Engineer: How does a nanobody grip a surface where aromatic and aliphatic side chains lie among charged ones? It has to cover the greasy parts without stranding a charge. Our target is an ABM domain-containing protein from a Gammaproteobacteria bacterium.

Target sequence: MPEEDNLVAHFCTYKRWQLRDRDNLEALRKLVAEEIVPRYAILPGCQKLSLELIDESDAVLTIQVWDDRTTWETVLQSEAYARWFREYQPILELWDELAIFVDEWTADALGIDPPGQSD

Starting nanobody, numbered sequentially along the chain: EVQLLESGGGLVQAGDSLRLSCAASGRTSNLNLFGWFRQAPGKEREFVAAILTTDGSTYYADSVKGRFTISRDNAKNTVYLQMNSLKPEDTAIYYCAAQRALISVIVPDPEFYAYWGQGTQVTVSS

A model of the two together, with the target as the first chain:
């Protein structure tokens, strides 16, 4: 089914977090914008990292968009990522003060452009 | 701070079983990856087994598959390594290791584990 591979637009990873305190939201948002996004931007095939607040709750969602699953898997197994990961540890420590990990999942994002929309 | 404390090591005969425990304490709320590594004298540290706590998936080194089982007690924040059919080649210092939720897959490379215990000696005599 070769056309089924053409239906996948990109690969996404999702992590859900519970804020330790709702007042942590601004600090967490700044950490993402100022420290986390720039660090992920240098990883090959990482297109985007975003942060979403869930329905006015004390929970947030972090979302990474990657070119595809194979790129994501290849990067995770690389020596360059191991080095990147060691330098990332202080960020994980700061994050741990702000939020608690709840769960995670991955998904292939499917192309959904209607026929005739290609401009 | 995260502290990991291994226990359950000792001297046993080939064919015996032994169960190692790793108790995690401190700021453990975000730990989602636990692993066991071992190091024999004069050798590099070697991956043994790991567990992702979010879905319970496990991964084993080929040398221990079918003999060793990693498991976790969620209520006690403790990880176990059940070692059956022990061989003299299993003689080593066994280390518990852990990492915070960043990696969604098990990675056997020790560089992906930020926290380490002091180790417990397992000696298997012939």
């Amino acid at each position: 089914m070769p056309e089924e591979d053409n239906l996948v637009a990109h690969f996404c990873t999702y992590k859900r977090w519970q804020l330790r305190d709702r007042d942590n939201l601004e600090a967490l948002r700044k950490l993402v914008a100022e420290e986390i996004v720039p660090r992920y931007a240098i990883l090959p095939g990482c297109q985007k990292l975003s942060l979403e607040l869930i329905d006015e709750s004390d929970a947030v969602l972090t979302i990474q968009v990657w070119d595809d699953r194979t790129t994501w898997e290849t990067v995770l197994q690389s020596e360059a990522y191991a080095r990147w990961f060691r330098e990332y540890q202080p960020i994980l420590e700061l994050w741990d003060e702000l939020a608690i990990f709840v769960d995670e999942w991955t998904a292939d994002a499917l192309g959904i452009d209607p026929p005739g929309q290609s401009d | 701070e995260v502290q990991l404390l291994e226990s359950g090591g000792g001297l046993v005969q080939a064919g015996d079983s032994l169960r190692l425990s790793c108790a995690a304490s401190g700021r453990t709320s975000n730990l989602n990856l636990f692993g066991w590594f071992r190091q024999a004298p004069g050798k590099e540290r070697e991956f043994v087994a790991a567990i992702l706590t979010t879905d319970g998936s496990t991964y084993y080194a080929d040398s221990v598959k079918g003999r060793f089982t990693i498991s976790r007690d969620n209520a006690k924040n403790t990880v176990y390594l059940q070692m059956n059919s022990l061989k003299p080649e299993d003689t080593a210092i066994y280390y518990c290791a852990a990492q915070r939720a960043l990696i969604s897959v098990i990675v056997p490379d020790p560089e992906f584990y930020a926290y380490w215990g002091q180790g417990t000696q397992v000696t298997v005599s012939s």

Analyst: Every structure and binding outcome here is a prediction, with no measured affinity behind it. Initially, the binder's CDR1 lies along the target strand carrying I100 and F101, near acidic D96 and E97. CDR3 covers the target's helical W72, Y81, F85, Y88 and L92. Each step is compared with the parent, the best design so far.

Engineer: What does N30T/F112Y do, in CDR1 and CDR3?

Analyst: Predicted binding is much weaker, and no reliable pose emerges. In the parent, N30 hydrogen-bonds to target D96 and the backbone of A99 and F101, while F112 rests against target Y81, A82 and F85. Threonine's branching or tyrosine's hydroxyl might fit badly, but their effects cannot be separated.

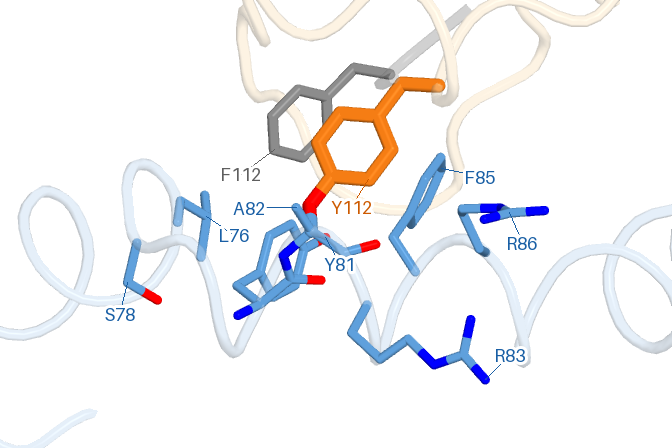
F112Y near target Y81, A82 and F85, with the old side chain gray, the new one orange and target residues blue. Only one of the repeated predictions is pictured each time, with dashes for its possible hydrogen bonds; some don't hold up in repeat predictions, and the text doesn't count them.

Engineer: And A101P/V105P, both in CDR3?

Analyst: It falls far behind in the prediction, without a dependable pose. The parent's A101 touches target F101, and its V105 touches target W72. Proline restricts the backbone and removes an amide hydrogen, so either substitution could distort the loop.

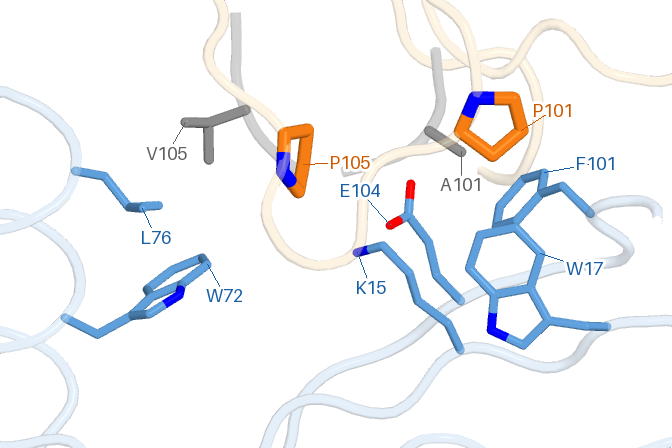
A101P/V105P with target K15, W17, W72 and F101.

Engineer: How about S29M in CDR1 with R100V in CDR3?

Analyst: That is a poorer predicted binder, and its placement is uncertain. S29 hydrogen-bonds to target R20 in the parent, and R100 forms a salt bridge with target D96. Hydrophobic replacements can offer neither interaction, which may explain the decline.

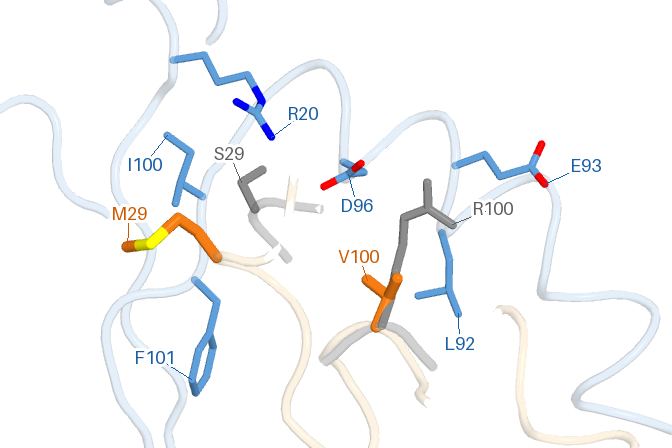
S29M/R100V with target R20, L92 and D96.

Engineer: What about N30S alone?

Analyst: Predicted binding is essentially unchanged, so the starting design remains the parent. Serine keeps the hydrogen bonds to target D96 and the F101 backbone, but loses asparagine's packing and its bond to the A99 backbone. Binder Q99 gains a hydrogen bond to target Q89, perhaps compensating.

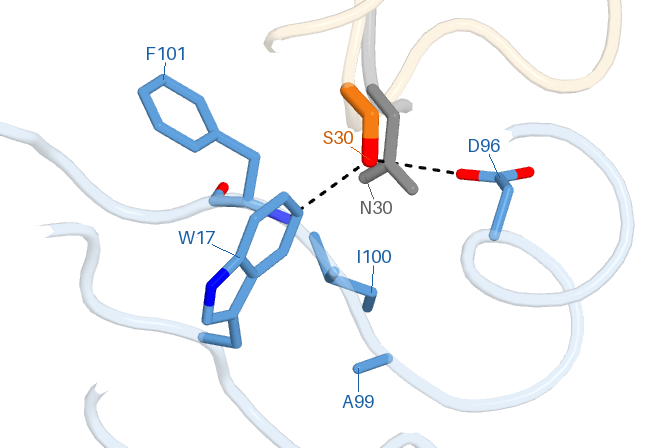
N30S beside target D96, A99 and F101.

Engineer: What happens with V105L in CDR3?

Analyst: It comes out ahead in the prediction and becomes the parent. Valine reaches only target W72, whereas leucine also meets E73 and L76. The longer hydrocarbon side chain plausibly covers more of that helix. Next door, binder S104 gains a hydrogen bond to target K15.

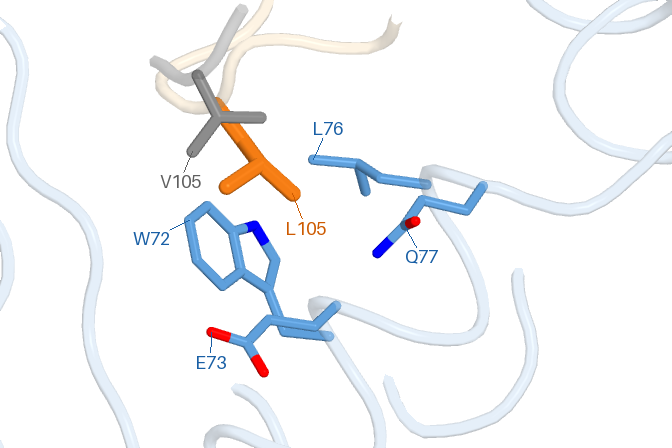
V105L against target W72, E73 and L76.

Engineer: How does R100I/I106V fare in CDR3?

Analyst: Predicted binding is weaker. Arginine lies against target L92 and E93, but isoleucine retains only L92. V106 picks up target L76, yet binder Q99 and L102 both lose target F85. Removing a positive charge near an acidic helix may hurt, though the valine could contribute too.

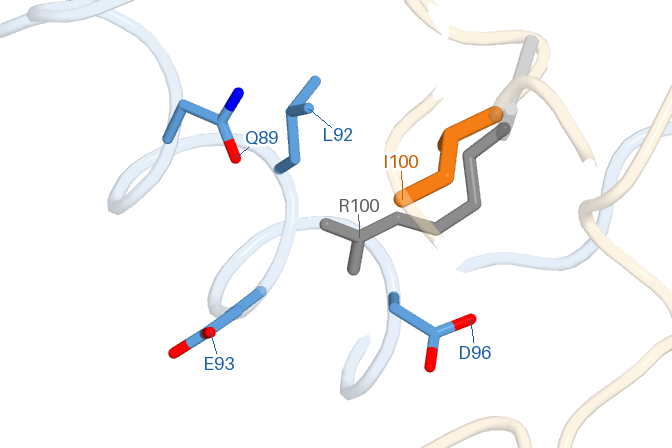
R100I near target L92, E93 and D96.

Engineer: And T53W/S57R, over in CDR2?

Analyst: The prediction is level with the parent, which stays. Neither threonine nor tryptophan at 53 makes lasting target contact, and R57 only grazes target E104. Added bulk and charge seem to achieve little this far out.

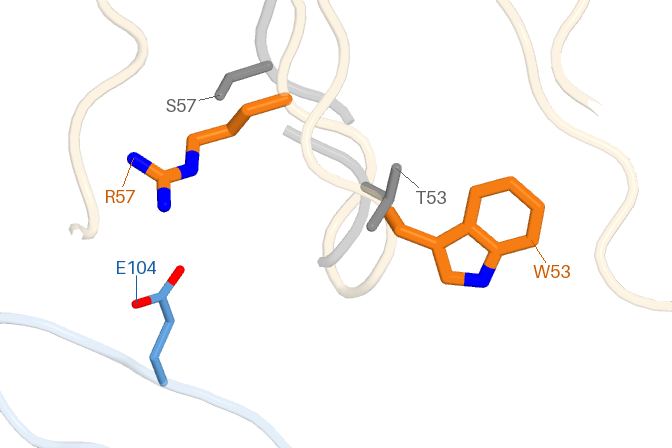
T53W/S57R with target E104.

Engineer: What comes of S29D/N30S in CDR1?

Analyst: The pair comes out behind in the prediction. Where S29 merely brushes the target, D29 forms a salt bridge with R20 and contacts I100, but also approaches the negative D96. Meanwhile, S30 gives up the bond to the target's A99 backbone. Repulsion and looser anchoring may together outweigh the salt bridge.

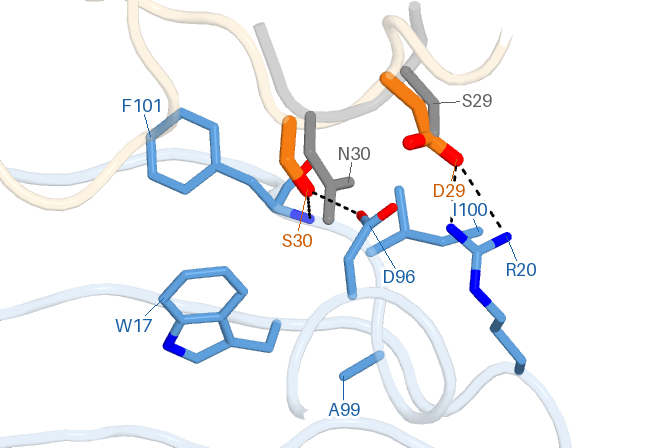
S29D/N30S among target R20, D96, A99 and F101.

Engineer: How about I103D in CDR3?

Analyst: It makes a poorer predicted binder. Isoleucine sits against target Y81 and F85; aspartate leaves them to hydrogen-bond with target Y40 and Q64, beside K15. Binder R100 and L102 also lose their packing on target L92 and Y88, respectively. The new polar contacts apparently fail to repay the lost hydrophobic cover.

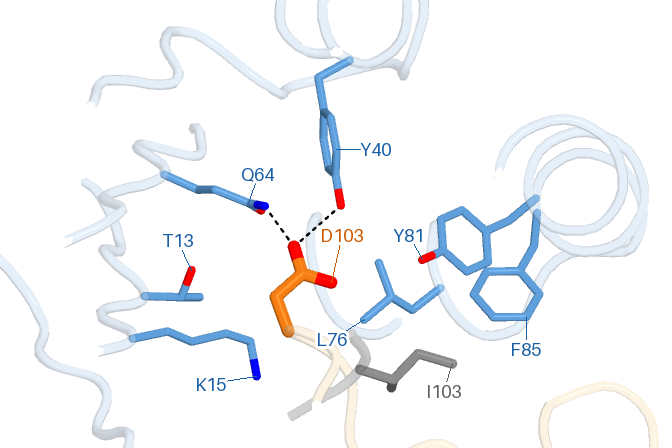
I103D with target K15, Y40, Q64, Y81 and F85.

Engineer: What does N30S do now that the parent has L105?

Analyst: It makes no real difference to predicted binding and is not kept. Serine again holds target D96 and the F101 backbone while releasing A99, suggesting that those retained hydrogen bonds suffice.

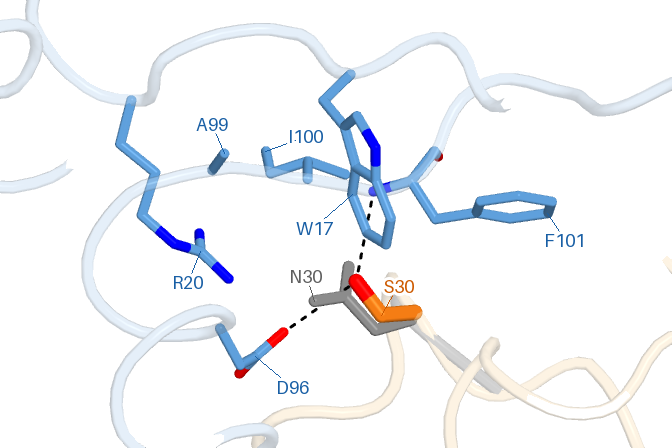
N30S near target D96, A99 and F101.

Engineer: And D55G in CDR2 together with I103D?

Analyst: This is a much poorer predicted binder, with no trustworthy pose. D55 has no persistent target contact, so contacts do not explain why the drop exceeds that of I103D alone. Glycine might loosen CDR2 while aspartate disturbs CDR3.

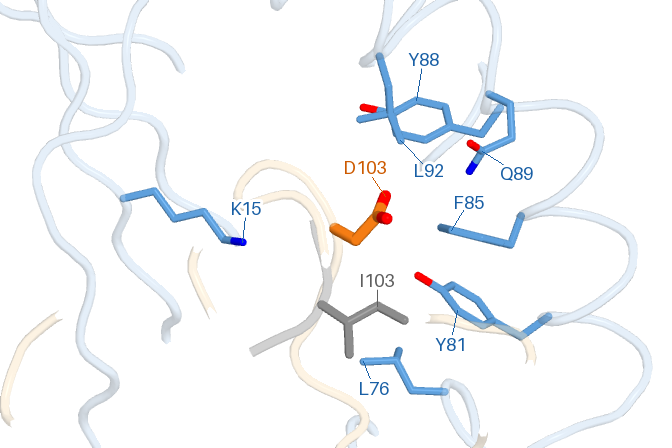
I103D near target Y81, F85 and Y88.

Engineer: What about S29D by itself?

Analyst: Predicted binding holds about steady, and the parent stands. Aspartate pairs with target R20 and touches I100, this time without crowding D96. Since S29D and N30S are each tolerated alone, their earlier cost appears to arise from the combination.

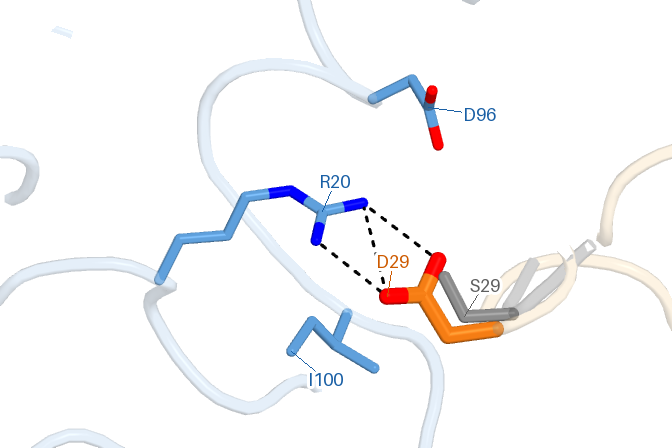
S29D with target R20, D96 and I100.

Engineer: How does S29W in CDR1 fare with V107K in CDR3?

Analyst: Predicted binding is stronger, and both substitutions enter the parent. Tryptophan replaces serine's glancing contacts by lying against target R20 and I100 and hydrogen-bonding to the D96 backbone. Valine scarcely reaches target L76, whereas lysine donates a hydrogen bond to its backbone. Either could account for the gain.

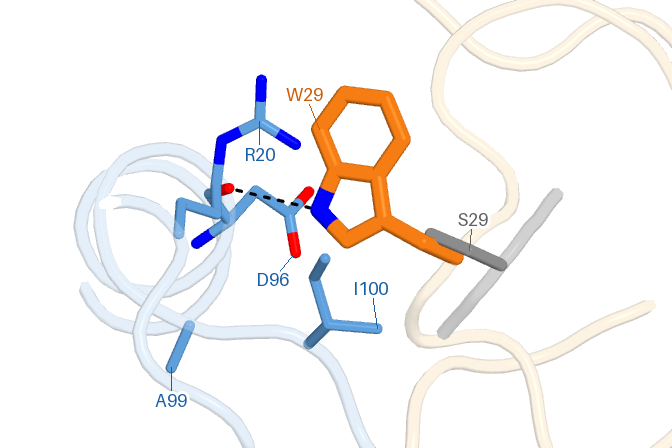
S29W beside target R20, D96 and I100.

Engineer: And I103D on this parent?

Analyst: Here the prediction is roughly a tie, so I103 stays. Aspartate gives up packing on target Y81 and F85, but hydrogen-bonds to Y81 and touches L76. The neighboring binder residues keep their contacts this time, which may be why it is tolerated.

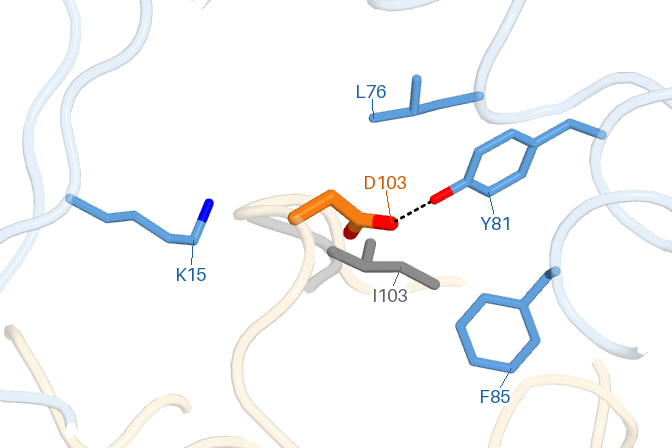
I103D among target L76, Y81 and F85.

Engineer: What happens with N32S in CDR1 and K107G in CDR3?

Analyst: Predicted binding weakens sharply, leaving no credible pose. The parent's N32 rests on target F101 and hydrogen-bonds to E104, and serine may be too short to do the same. Glycine also removes the side chain that reaches the target's L76 backbone. How much each loss matters is unresolved.

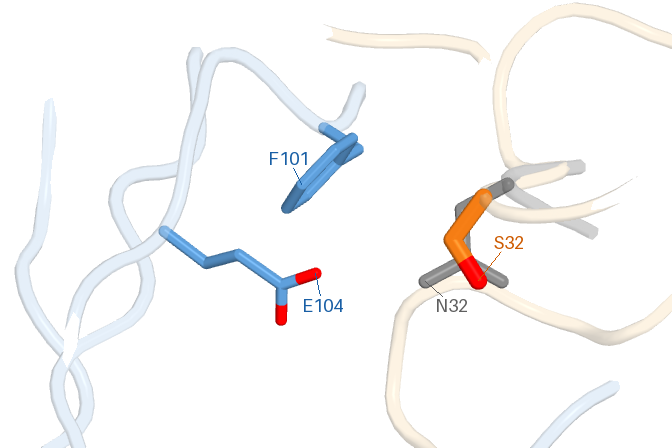
N32S beside target F101 and E104.

Engineer: What about I103L/K107R in CDR3?

Analyst: It is a poorer predicted binder. Arginine preserves the bond to the target's L76 backbone, but the pose shifts: L103 lies by target T13, W72 and E104 through T106, away from Y81 and F85. Binder N32 loses its bond to target E104, and A101 loses target F101. Even conservative substitutions can apparently reposition the binder, though neither is isolated here.

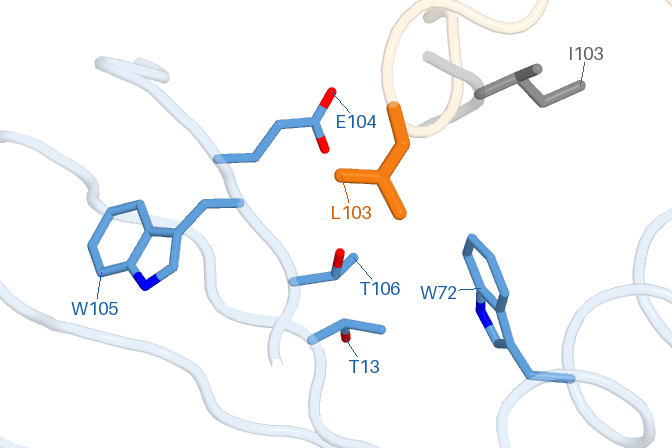
I103L with target T13, W72, E104, W105 and T106, the old binder overlaid on the new pose.

Engineer: And W29D in CDR1 with L52R in CDR2?

Analyst: This comes out ahead in the prediction and is adopted as the parent. Aspartate trades tryptophan's bond to the target's D96 backbone for a salt bridge with R20 and a main-chain hydrogen bond with F101, while still touching I100. L52 has no regular contact, and R52 just skims target E104. Better charge matching could explain the gain, but D29 alone is neutral on an earlier parent, so it cannot simply take the credit.

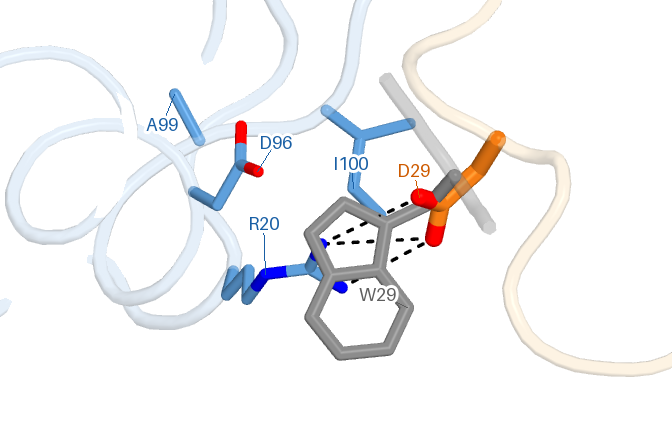
W29D with target R20, D96 and I100.

Engineer: How does T54R in CDR2 fare alongside I103D?

Analyst: It lands far behind in the prediction. Arginine swaps threonine's packing on target F101 and D103 for a salt bridge with E104, while binder N32 loses both F101 and E104. The binder's new D103 again bonds to target Y81 and leaves F85, and binder S104 loses target K15. Arginine may displace N32, but the cost of I103D varies with the parent, so the cause is uncertain.

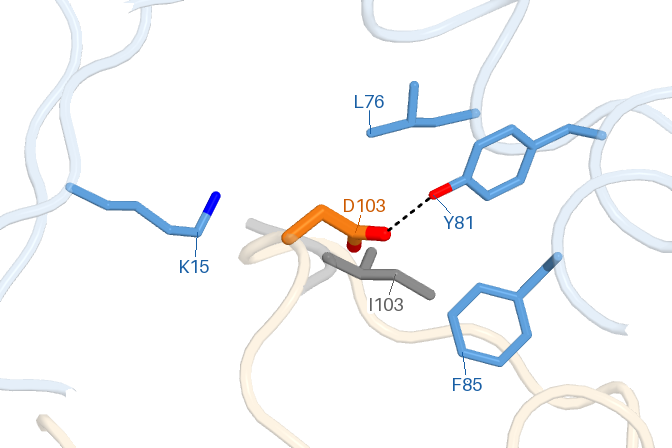
I103D near target K15, L76, Y81 and F85.

Engineer: Which design is best overall?

Analyst: The one carrying S29D/L52R/V105L/V107K relative to the start. It is a far better predicted binder than the starting nanobody, with moderate confidence in its modelled interface.

Final sequence: EVQLLESGGGLVQAGDSLRLSCAASGRTDNLNLFGWFRQAPGKEREFVAAIRTTDGSTYYADSVKGRFTISRDNAKNTVYLQMNSLKPEDTAIYYCAAQRALISLIKPDPEFYAYWGQGTQVTVSS

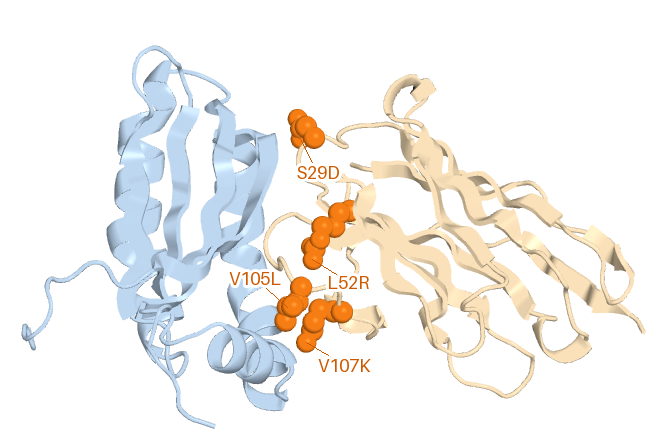
The final complex, with the target pale blue, the binder pale orange and side chains that differ from the start as orange spheres.

Engineer: So what does this target want from a binder?

Analyst: The predictions favor a hydrophobic CDR3 bordered by polar anchors. Binder L102, I103 and F112 cover the target's aromatic patch around Y81, F85 and Y88. Leucine at 105, reaching along the target helix from W72, is the only substitution that improves predicted binding on its own. Around these, binder R100 pairs with target E93 and D96, E111 with target R86, and K107 with the target's L76 backbone.

On the strand side, the predictions favor small hydrogen-bonding residues: asparagine or serine at binder 30, and N32 and S104 facing target E104. Binder 29 accommodates tryptophan or aspartate against target R20, while T54 rests on target F101.

They disfavor combining D29 with S30, and aspartate at 103 never helps. Prolines in CDR3, hydrophobic replacements for R100, and shortening N32 and K107 also look risky, although that evidence comes from paired substitutions. A new salt bridge is no guarantee of stronger predicted binding, especially when neighboring contacts are lost.